Stepwise editing of a nanobody against a Rhodobacterales phosphatase-like domain protein

The target was the beta-lactamase hydrolase-like protein phosphatase-like domain-containing protein from Rhodobacterales.

Target sequence, possibly a single domain of the protein: MEIRRITPDYAVTPQIAPDDVPVIAEQGFRTVICNRPDAEIPTELSAQVIRAAVESAGLRFVENPVTHSTMTPERIAAQAAAMAEAPVLAYCASGTRSSVLWALMQAGRMKTDEILAATARGRL

Starting nanobody (VHH), numbered sequentially along the chain: QVQLVESGGGMVQPGGSLRLSCAASGFTSSISIESWVRRAPGKGPEWVSDINSVTGTTYYADSVKGRFTISRDNAKNTLYLQMNSLKPEDTALYYCVKLEFYYGGPIRSWGQGTQVTVSS

This is the structural model for those sequences.
């Protein structure tokens, strides 16, 4: 599991497994977001399986699936709403879509140079 | 590769209006943040306005709020800046900037700039 911090309150990672959840909890994350559609995910790592592990560890789990073609205003707003219980760890296949959602949340709030610098820390 | 070409600049008296255009050509991404940035003589770049290409939400620097409007024509792949009630301090070289998100990472592109001169 490779956690890449974009800000102190928002980090991204590739696909996680149930066994990763104790480490996620130890690092102080309060919310885990699944940005990966179930159609892409092996059954043993489905959103339902990961949710069970995350919630058993006392953390909040949010499903907000996106593809590059389905990043909509509603999905951006849902990602932003999840920040209510930070720090947040968001995952997809590689962490890339989770990083892009964060960047799109910042329009009008942060200069593009600063957005690029933050996402570079997350290896976007 | 995206290429950005600004146009619509010129000389105008205070209180006048201009509309800037930025035509994008080549392969582009609809997942982007598009901006107008200006550079006045002897000064560094100053952010003017953003539009989020996904949400359509627009943002403005305080110095231009109520006078400038950013917009986009998706069919023409063209970004606009309507500038009303122009002031001498709006004199600058105006650039469009596009921050695009691809699977291979983000790419930021700049146009060549179009000159706006506001004087009596």
């Amino acid at each position: 599991m490779e956690i890449r911090r974009i800000t102190p309150d928002y980090a991204v990672t590739p696909q996680i497994a149930p066994d990763d959840v104790p480490v996620i909890a130890e690092q102080g994350f309060r919310t885990v977001i699944c940005n990966r559609p179930d159609a892409e995910i092996p059954t043993e790592l489905s959103a339902q399986v990961i949710r069970a592990a995350v919630e058993s560890a006392g953390l909040r789990f949010v499903e907000n699936p996106v593809t590059h073609s389905t990043m909509t205003p509603e999905r951006i707003a849902a990602q932003a709403a999840a920040m209510a219980e930070a720090p947040v760890l968001a995952y997809c296949a590689s962490g890339t879509r989770s990083s892009v959602l964060w960047a799109l949340m910042q329009a009008g709030r942060m200069k593009t140079d600063e957005i690029l610098a933050a996402t570079a820390r997350g290896r976007l | 590769q995206v290429q950005l070409v600004e146009s619509g600049g010129g000389m105008v008296q205070p209180g006048g209006s201009l509309r800037l255009s930025c035509a994008a050509s080549g392969f582009t991404s609809s997942i982007s943040i598009e901006s107008w940035v200006r550079r006045a003589p002897g000064k560094g770049p100053e952010w003017v306005s953003d539009i989020n290409s996904v949400t359509g939400t627009t943002y403005y620097a305080d110095s231009v709020k109520g006078r400038f409007t950013i917009s986009r024509d998706n069919a023409k792949n063209t970004l606009y800046l309507q500038m009303n009630s122009l002031k001498p301090e709006d004199t600058a070289l105006y650039y469009c900037v596009k921050l695009e998100f691809y699977y291979g990472g983000p790419i930021r592109s700049w146009g060549q700039g179009t000159q706006v001169t506001v004087s009596s």

All structures and outcomes described here were computed by a structure prediction model rather than measured, and real binding may differ.

In step 1, the binder edit G56->D kept predicted binding steady. Neither the glycine nor the aspartate at this CDR2 position made a lasting contact with the target, which probably explains why the added charge was tolerated. The starting design remained the parent sequence, the best design so far and the basis for the next comparison.

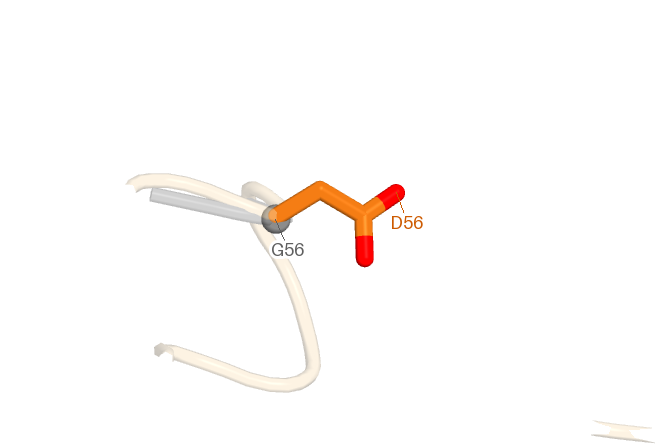
Binder edit G56->D, with the old residue in gray and the new one in orange; target residues, otherwise blue, are too distant to be drawn. Dashes in these pictures mark polar contacts in a single prediction; only those that persist from model to model count as bonds in the text.

In step 2, the F101->H variant showed much poorer predicted binding and was dropped. In the parent sequence, F101 of CDR3 lay against target V100, A103, L104 and L124, a nonpolar and mostly helical patch. The variant could not be placed reliably on the target. The smaller, more polar histidine ring was presumably a poor match for side chains that offer no hydrogen-bond partners.

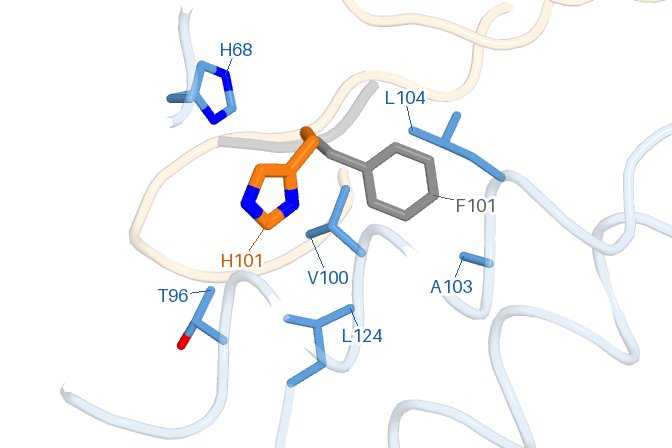
Binder edit F101->H, overlaid on the parent pose, with target H68, T96, V100, A103, L104 and L124.

Step 3 combined P106->Y and R108->N in CDR3, and the computed effect on binding was strongly unfavorable. Binder P106 had rested on target L116 and L124, while binder R108 had formed a salt bridge with target D113 and also touched L116. The variant had no dependable pose and was discarded. Losing the rigid proline or the long, charged arginine could each have mattered, but their effects were not separated.

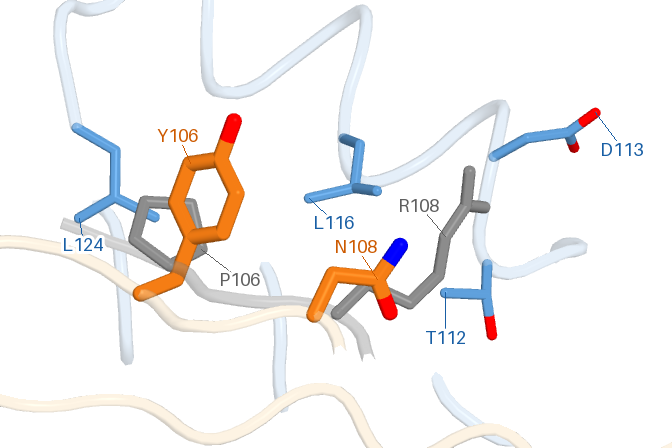
Binder edits P106->Y and R108->N with target T112, D113, L116 and L124.

In step 4, predicted binding after Y59->N and Y102->T was weaker. Y59 in CDR2 had hydrogen-bonded to the backbone of target A107 and covered both that residue and its neighbor G108, whereas Y102 in CDR3 only grazed target H68. The variant's own contacts were uncertain. Removing the ring at position 59 was the more obvious loss, although neither edit was isolated, and neither was kept.

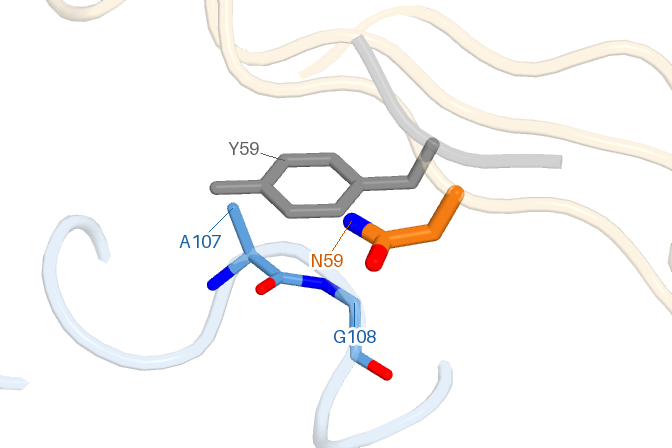
Binder edit Y59->N with target A107 and G108.

Given I33->L and R108->L in step 5, the model expected diminished binding. I33 in CDR1 had contacted target A107, and binder R108 had paired with target D113. Leucine branches differently from isoleucine and cannot form arginine's salt bridge, so either edit might have been responsible. No reliable pose was available to distinguish them, and the parent sequence stayed unchanged.

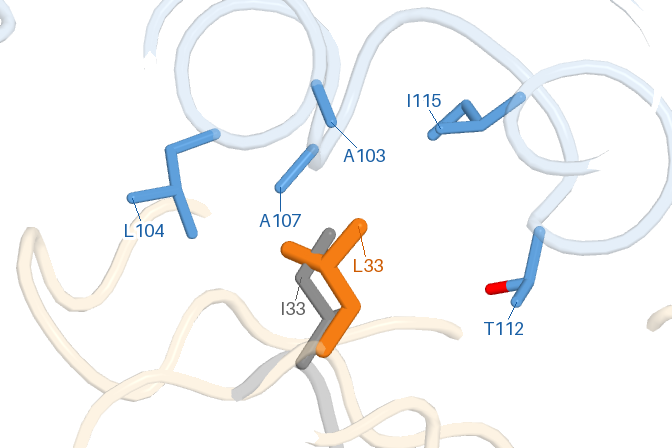
Binder edit I33->L with target A103, L104, A107, T112 and I115.

With Y102->F included in step 6, the binder was predicted to outbind the parent sequence by a wide margin. The tyrosine had only brushed target H68, and the phenylalanine had no consistent target contact, so local contacts did not explain the benefit of removing the hydroxyl. Elsewhere, binder I33 and R108 both came into contact with target T112, and the arginine gained a hydrogen bond to it while losing the salt bridge to target D113. The effect may therefore have been indirect, through the way CDR3 settled. This variant became the parent sequence.

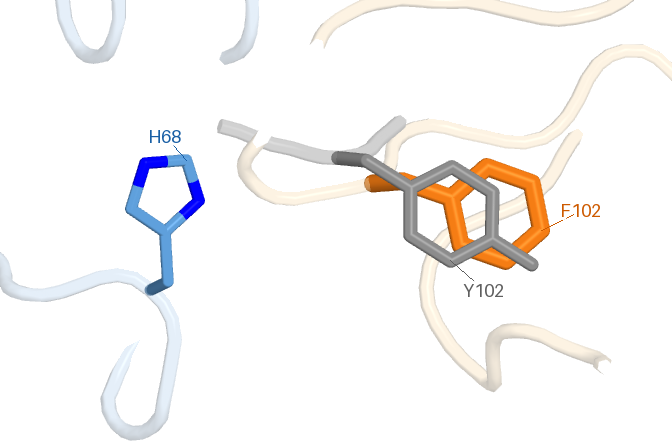
Binder edit Y102->F with target H68.

In step 7, I33->L with T57->A sharply lowered predicted binding. Binder I33 had touched target L104, A107 and T112; the leucine kept the first two and exchanged T112 for I115. Position 57 in CDR2 had no stable target contact with either side chain. Binder R108 left target T112 and regained its salt bridge to D113, binder L99 lost target I115, and binder T55 gained target I76. The reduced contact around target T112 may have outweighed the gains, and the pair was not adopted.

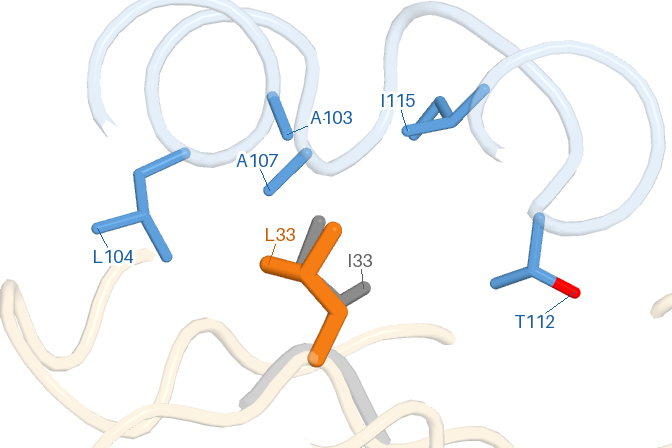
Binder edit I33->L beside target A103, L104, A107, T112 and I115.

In step 8, the variant with I33->L alone showed much poorer predicted binding and was also rejected. It gave no trustworthy pose, but it established that this edit was enough to cause a large loss in this parent sequence. Because the two side chains are equal in size and similarly nonpolar, the fit against target L104, A107 and T112 probably depended on the beta-branched shape of isoleucine.

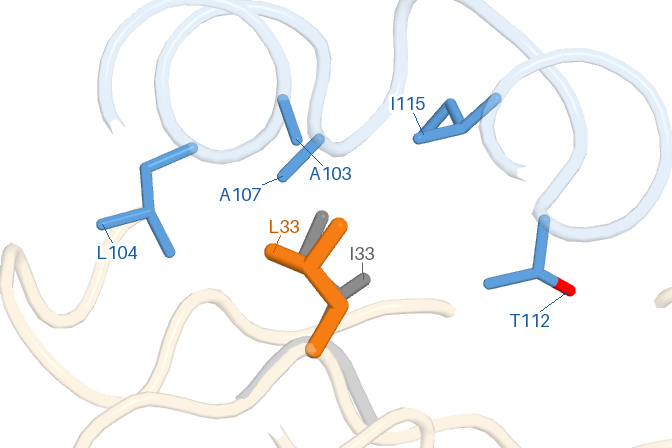
Binder edit I33->L among target A103, L104, A107, T112 and I115.

For I33->L with R108->L in step 9, the computed effect on binding was strongly unfavorable. Binder R108 had been hydrogen-bonded to target T112 and had lain along D113 and L116, and leucine could not supply that polar interaction. The variant could not be positioned with confidence and was set aside. Since I33->L was already very costly alone, the result said little about position 108.

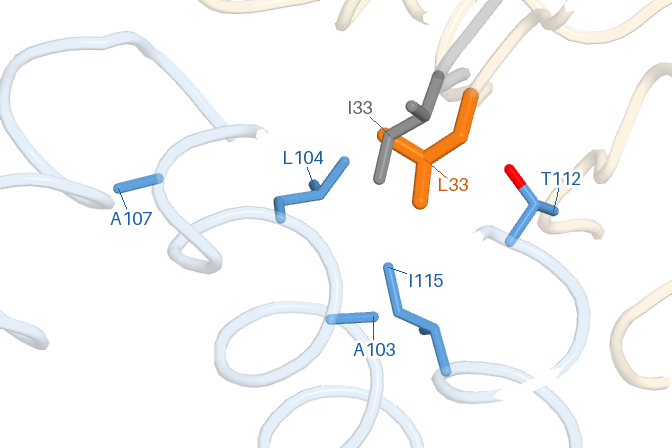
Binder edit I33->L, shown with target A103, L104, A107, T112 and I115.

In step 10, modelled binding after L99->I and R108->S was much weaker. L99 in CDR3 had contacted target T112 and I115, on the same helix that binder R108 engaged. Changing the branching of one side chain while greatly shortening the other may have loosened the hold on this helix, although the variant's placement was unresolved. Neither edit was carried forward.

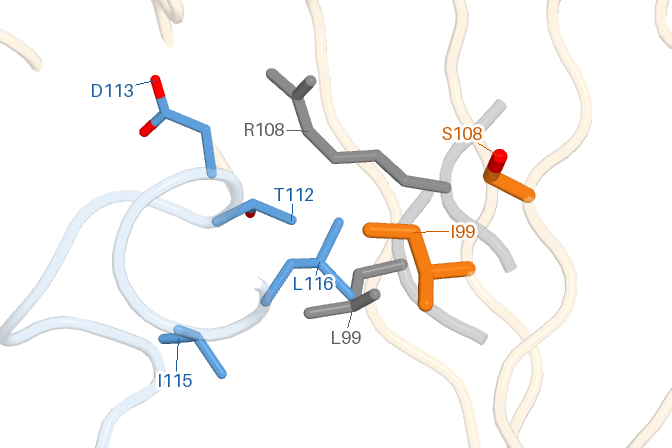
Binder edits L99->I and R108->S with target T112, D113, I115 and L116.

Given N52->F in step 11, binding was expected to be diminished. N52 in CDR2 had hydrogen-bonded to the backbone of target L104, whereas the phenylalanine lay against target Q106, A107 and I115. Binder I33 lost target L104 and A107, and binder D50 switched its hydrogen bond from the backbone of target G108 to T112. Binder W47 and V54 gained target K111 and P73, respectively. The added contacts did not translate into an advantage, perhaps because the ring was too bulky beside the end of the target helix, and the edit was dropped.

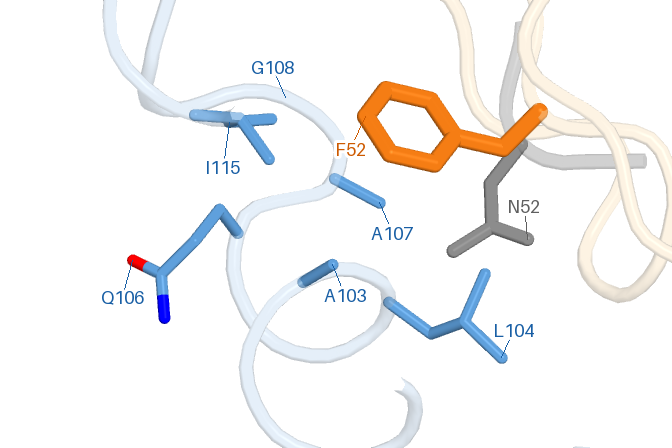
Binder edit N52->F with target A103, L104, Q106, A107, G108 and I115.

With N52->Y and F101->L included in step 12, the binder was predicted to fall far short of the parent sequence, which was retained. The edits put another large ring at binder position 52 and removed the ring that had covered target V100, A103 and L124. No convincing pose emerged. Crowding at the first site and incomplete filling at the second were both plausible causes.

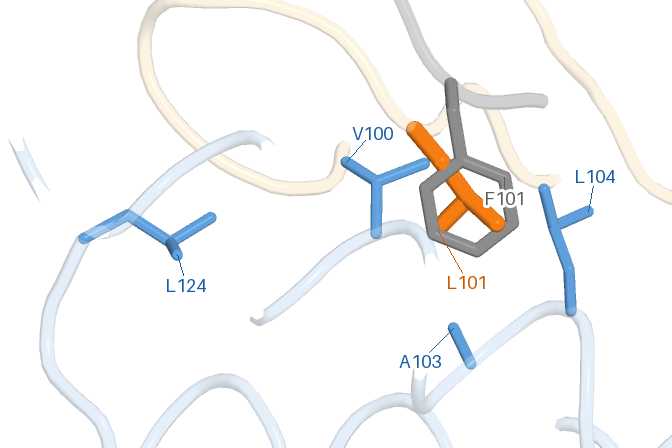
Binder edit F101->L with target V100, A103, L104 and L124.

In step 13, L99->T left predicted binding about level. The threonine kept contact with target T112 and touched L116 in place of I115. Binder D50 gained hydrogen bonds to the backbone and side chain of target T112, and framework residue W47 met target K111, while binder I33 lost its packing against target L104, A107 and T112. These gains and losses appeared to cancel, and the parent sequence was not replaced.

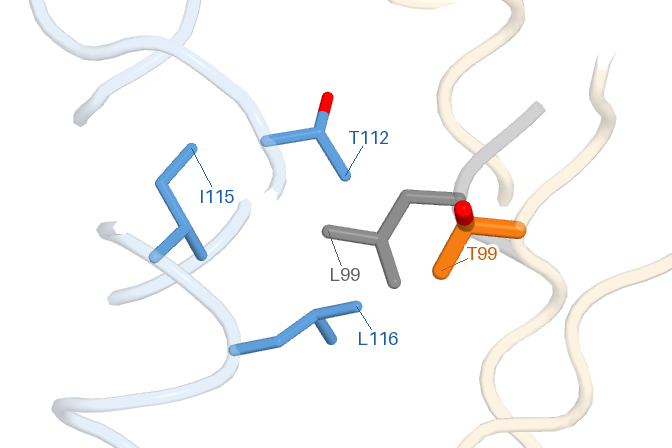
Binder edit L99->T with target T112, I115 and L116.

In step 14, the variant carrying N52->S and L99->T showed better predicted binding. The serine gave up the hydrogen bond to the backbone of target L104 and only skimmed A107, while the changes at binder T99, D50, W47 and I33 repeated those of step 13. Because L99->T alone had been neutral, the serine evidently made the difference, at least alongside the threonine. Its small size may have let the rearranged interface settle more comfortably. Both edits entered the parent sequence.

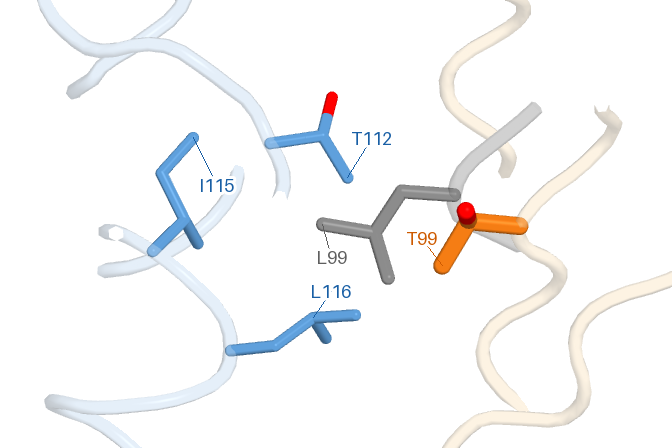
Binder edit L99->T beside target T112, I115 and L116.

For S52->D in step 15, the modelled effect on binding was strongly unfavorable. The serine had sat just within reach of target A107, and the aspartate variant had no reliable placement. A carboxylate near the nonpolar side chains and backbone carbonyls of target L104 and A107 would probably shed water without finding a compensating partner. Serine was kept.

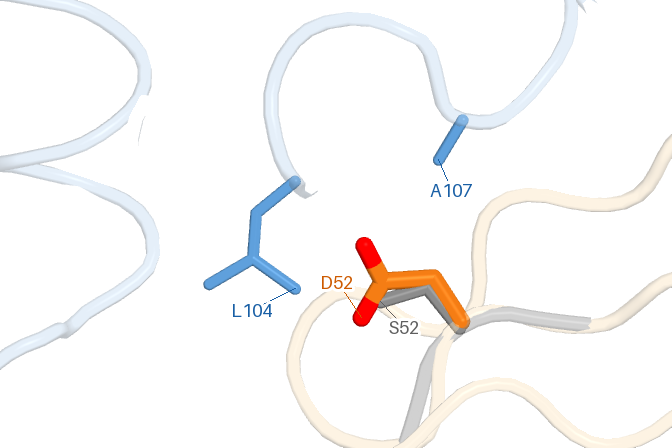
Binder edit S52->D, overlaid on the parent pose, with target L104 and A107.

In step 16, predicted binding after I33->L and T57->A was stronger. In this parent sequence, binder I33 scarcely reached target T112 and I115, and the leucine made full contact with both. Binder T57 had by now come to rest on target A107, and alanine preserved that contact, while binder Y59 lost a hydrogen bond to the backbone of target R109. The same pair had been very costly in step 7, so the intervening N52->S and L99->T had apparently changed which side chains fitted. Better packing by leucine was a plausible reason, but its contribution was not separated from that of alanine. Both edits were kept.

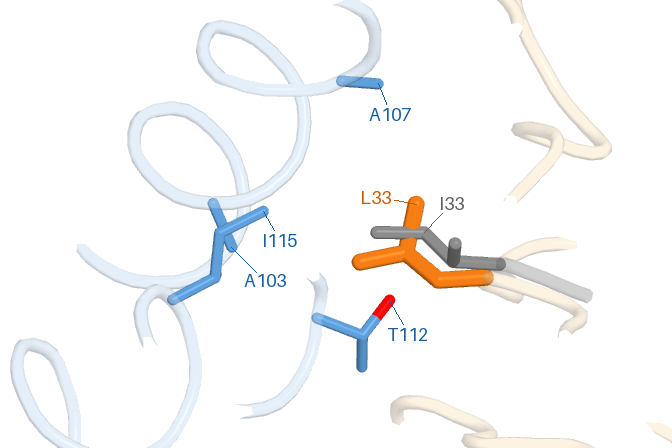
Binder edit I33->L with target A103, A107, T112 and I115.

The best design overall came from step 16 and carried I33->L, N52->S, T57->A, L99->T and Y102->F. It was predicted to bind far better than the starting nanobody, and its interface was modelled with confidence.

Final sequence: QVQLVESGGGMVQPGGSLRLSCAASGFTSSISLESWVRRAPGKGPEWVSDISSVTGATYYADSVKGRFTISRDNAKNTLYLQMNSLKPEDTALYYCVKTEFFYGGPIRSWGQGTQVTVSS

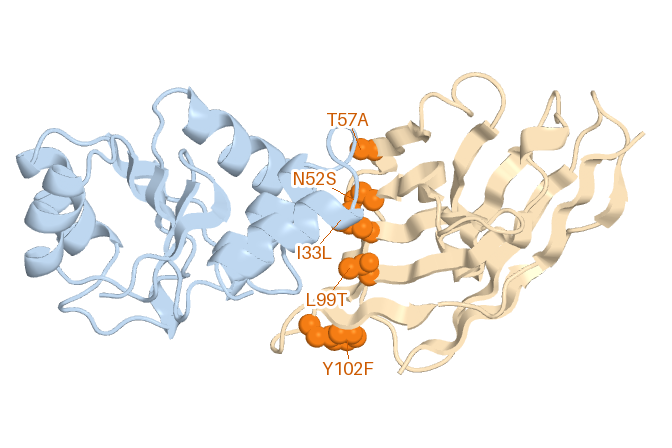
The whole final complex, with the target in pale blue, the binder in pale orange and the side chains that differ from the start as orange spheres.

Taken together, the predictions favored a binder that covered the target's nonpolar helical surfaces and added a few polar links around target T112 and D113. Phenylalanine was preferred at binder position 101, where it finally lay against target V100, A103, L116 and L124, with binder P106 sharing the last two. Binder L33 and T99 contacted the helix beginning at target T112, binder D50 hydrogen-bonded to that threonine, and the long, positive binder R108 paired with target D113. The aromatic binder residues Y59 and W47 covered the target loop from G108 to K111. Binder I31, V54, T55 and Y103 contacted the target stretch from H68 to I76, although these, like W47 and D50, were never varied.

The predictions also favored phenylalanine over tyrosine at binder position 102, despite its lack of steady contact, and a small, uncharged serine at position 52 alongside T99. They disfavored histidine at 101 and an aromatic or acidic side chain at 52. Every variant that replaced binder Y59, P106 or R108 also fared worse, though always with a second edit present. Leucine at 33 with alanine at 57 was favored only once S52 and T99 were in place, so the preferred side chains at these sites depended on the rest of the interface.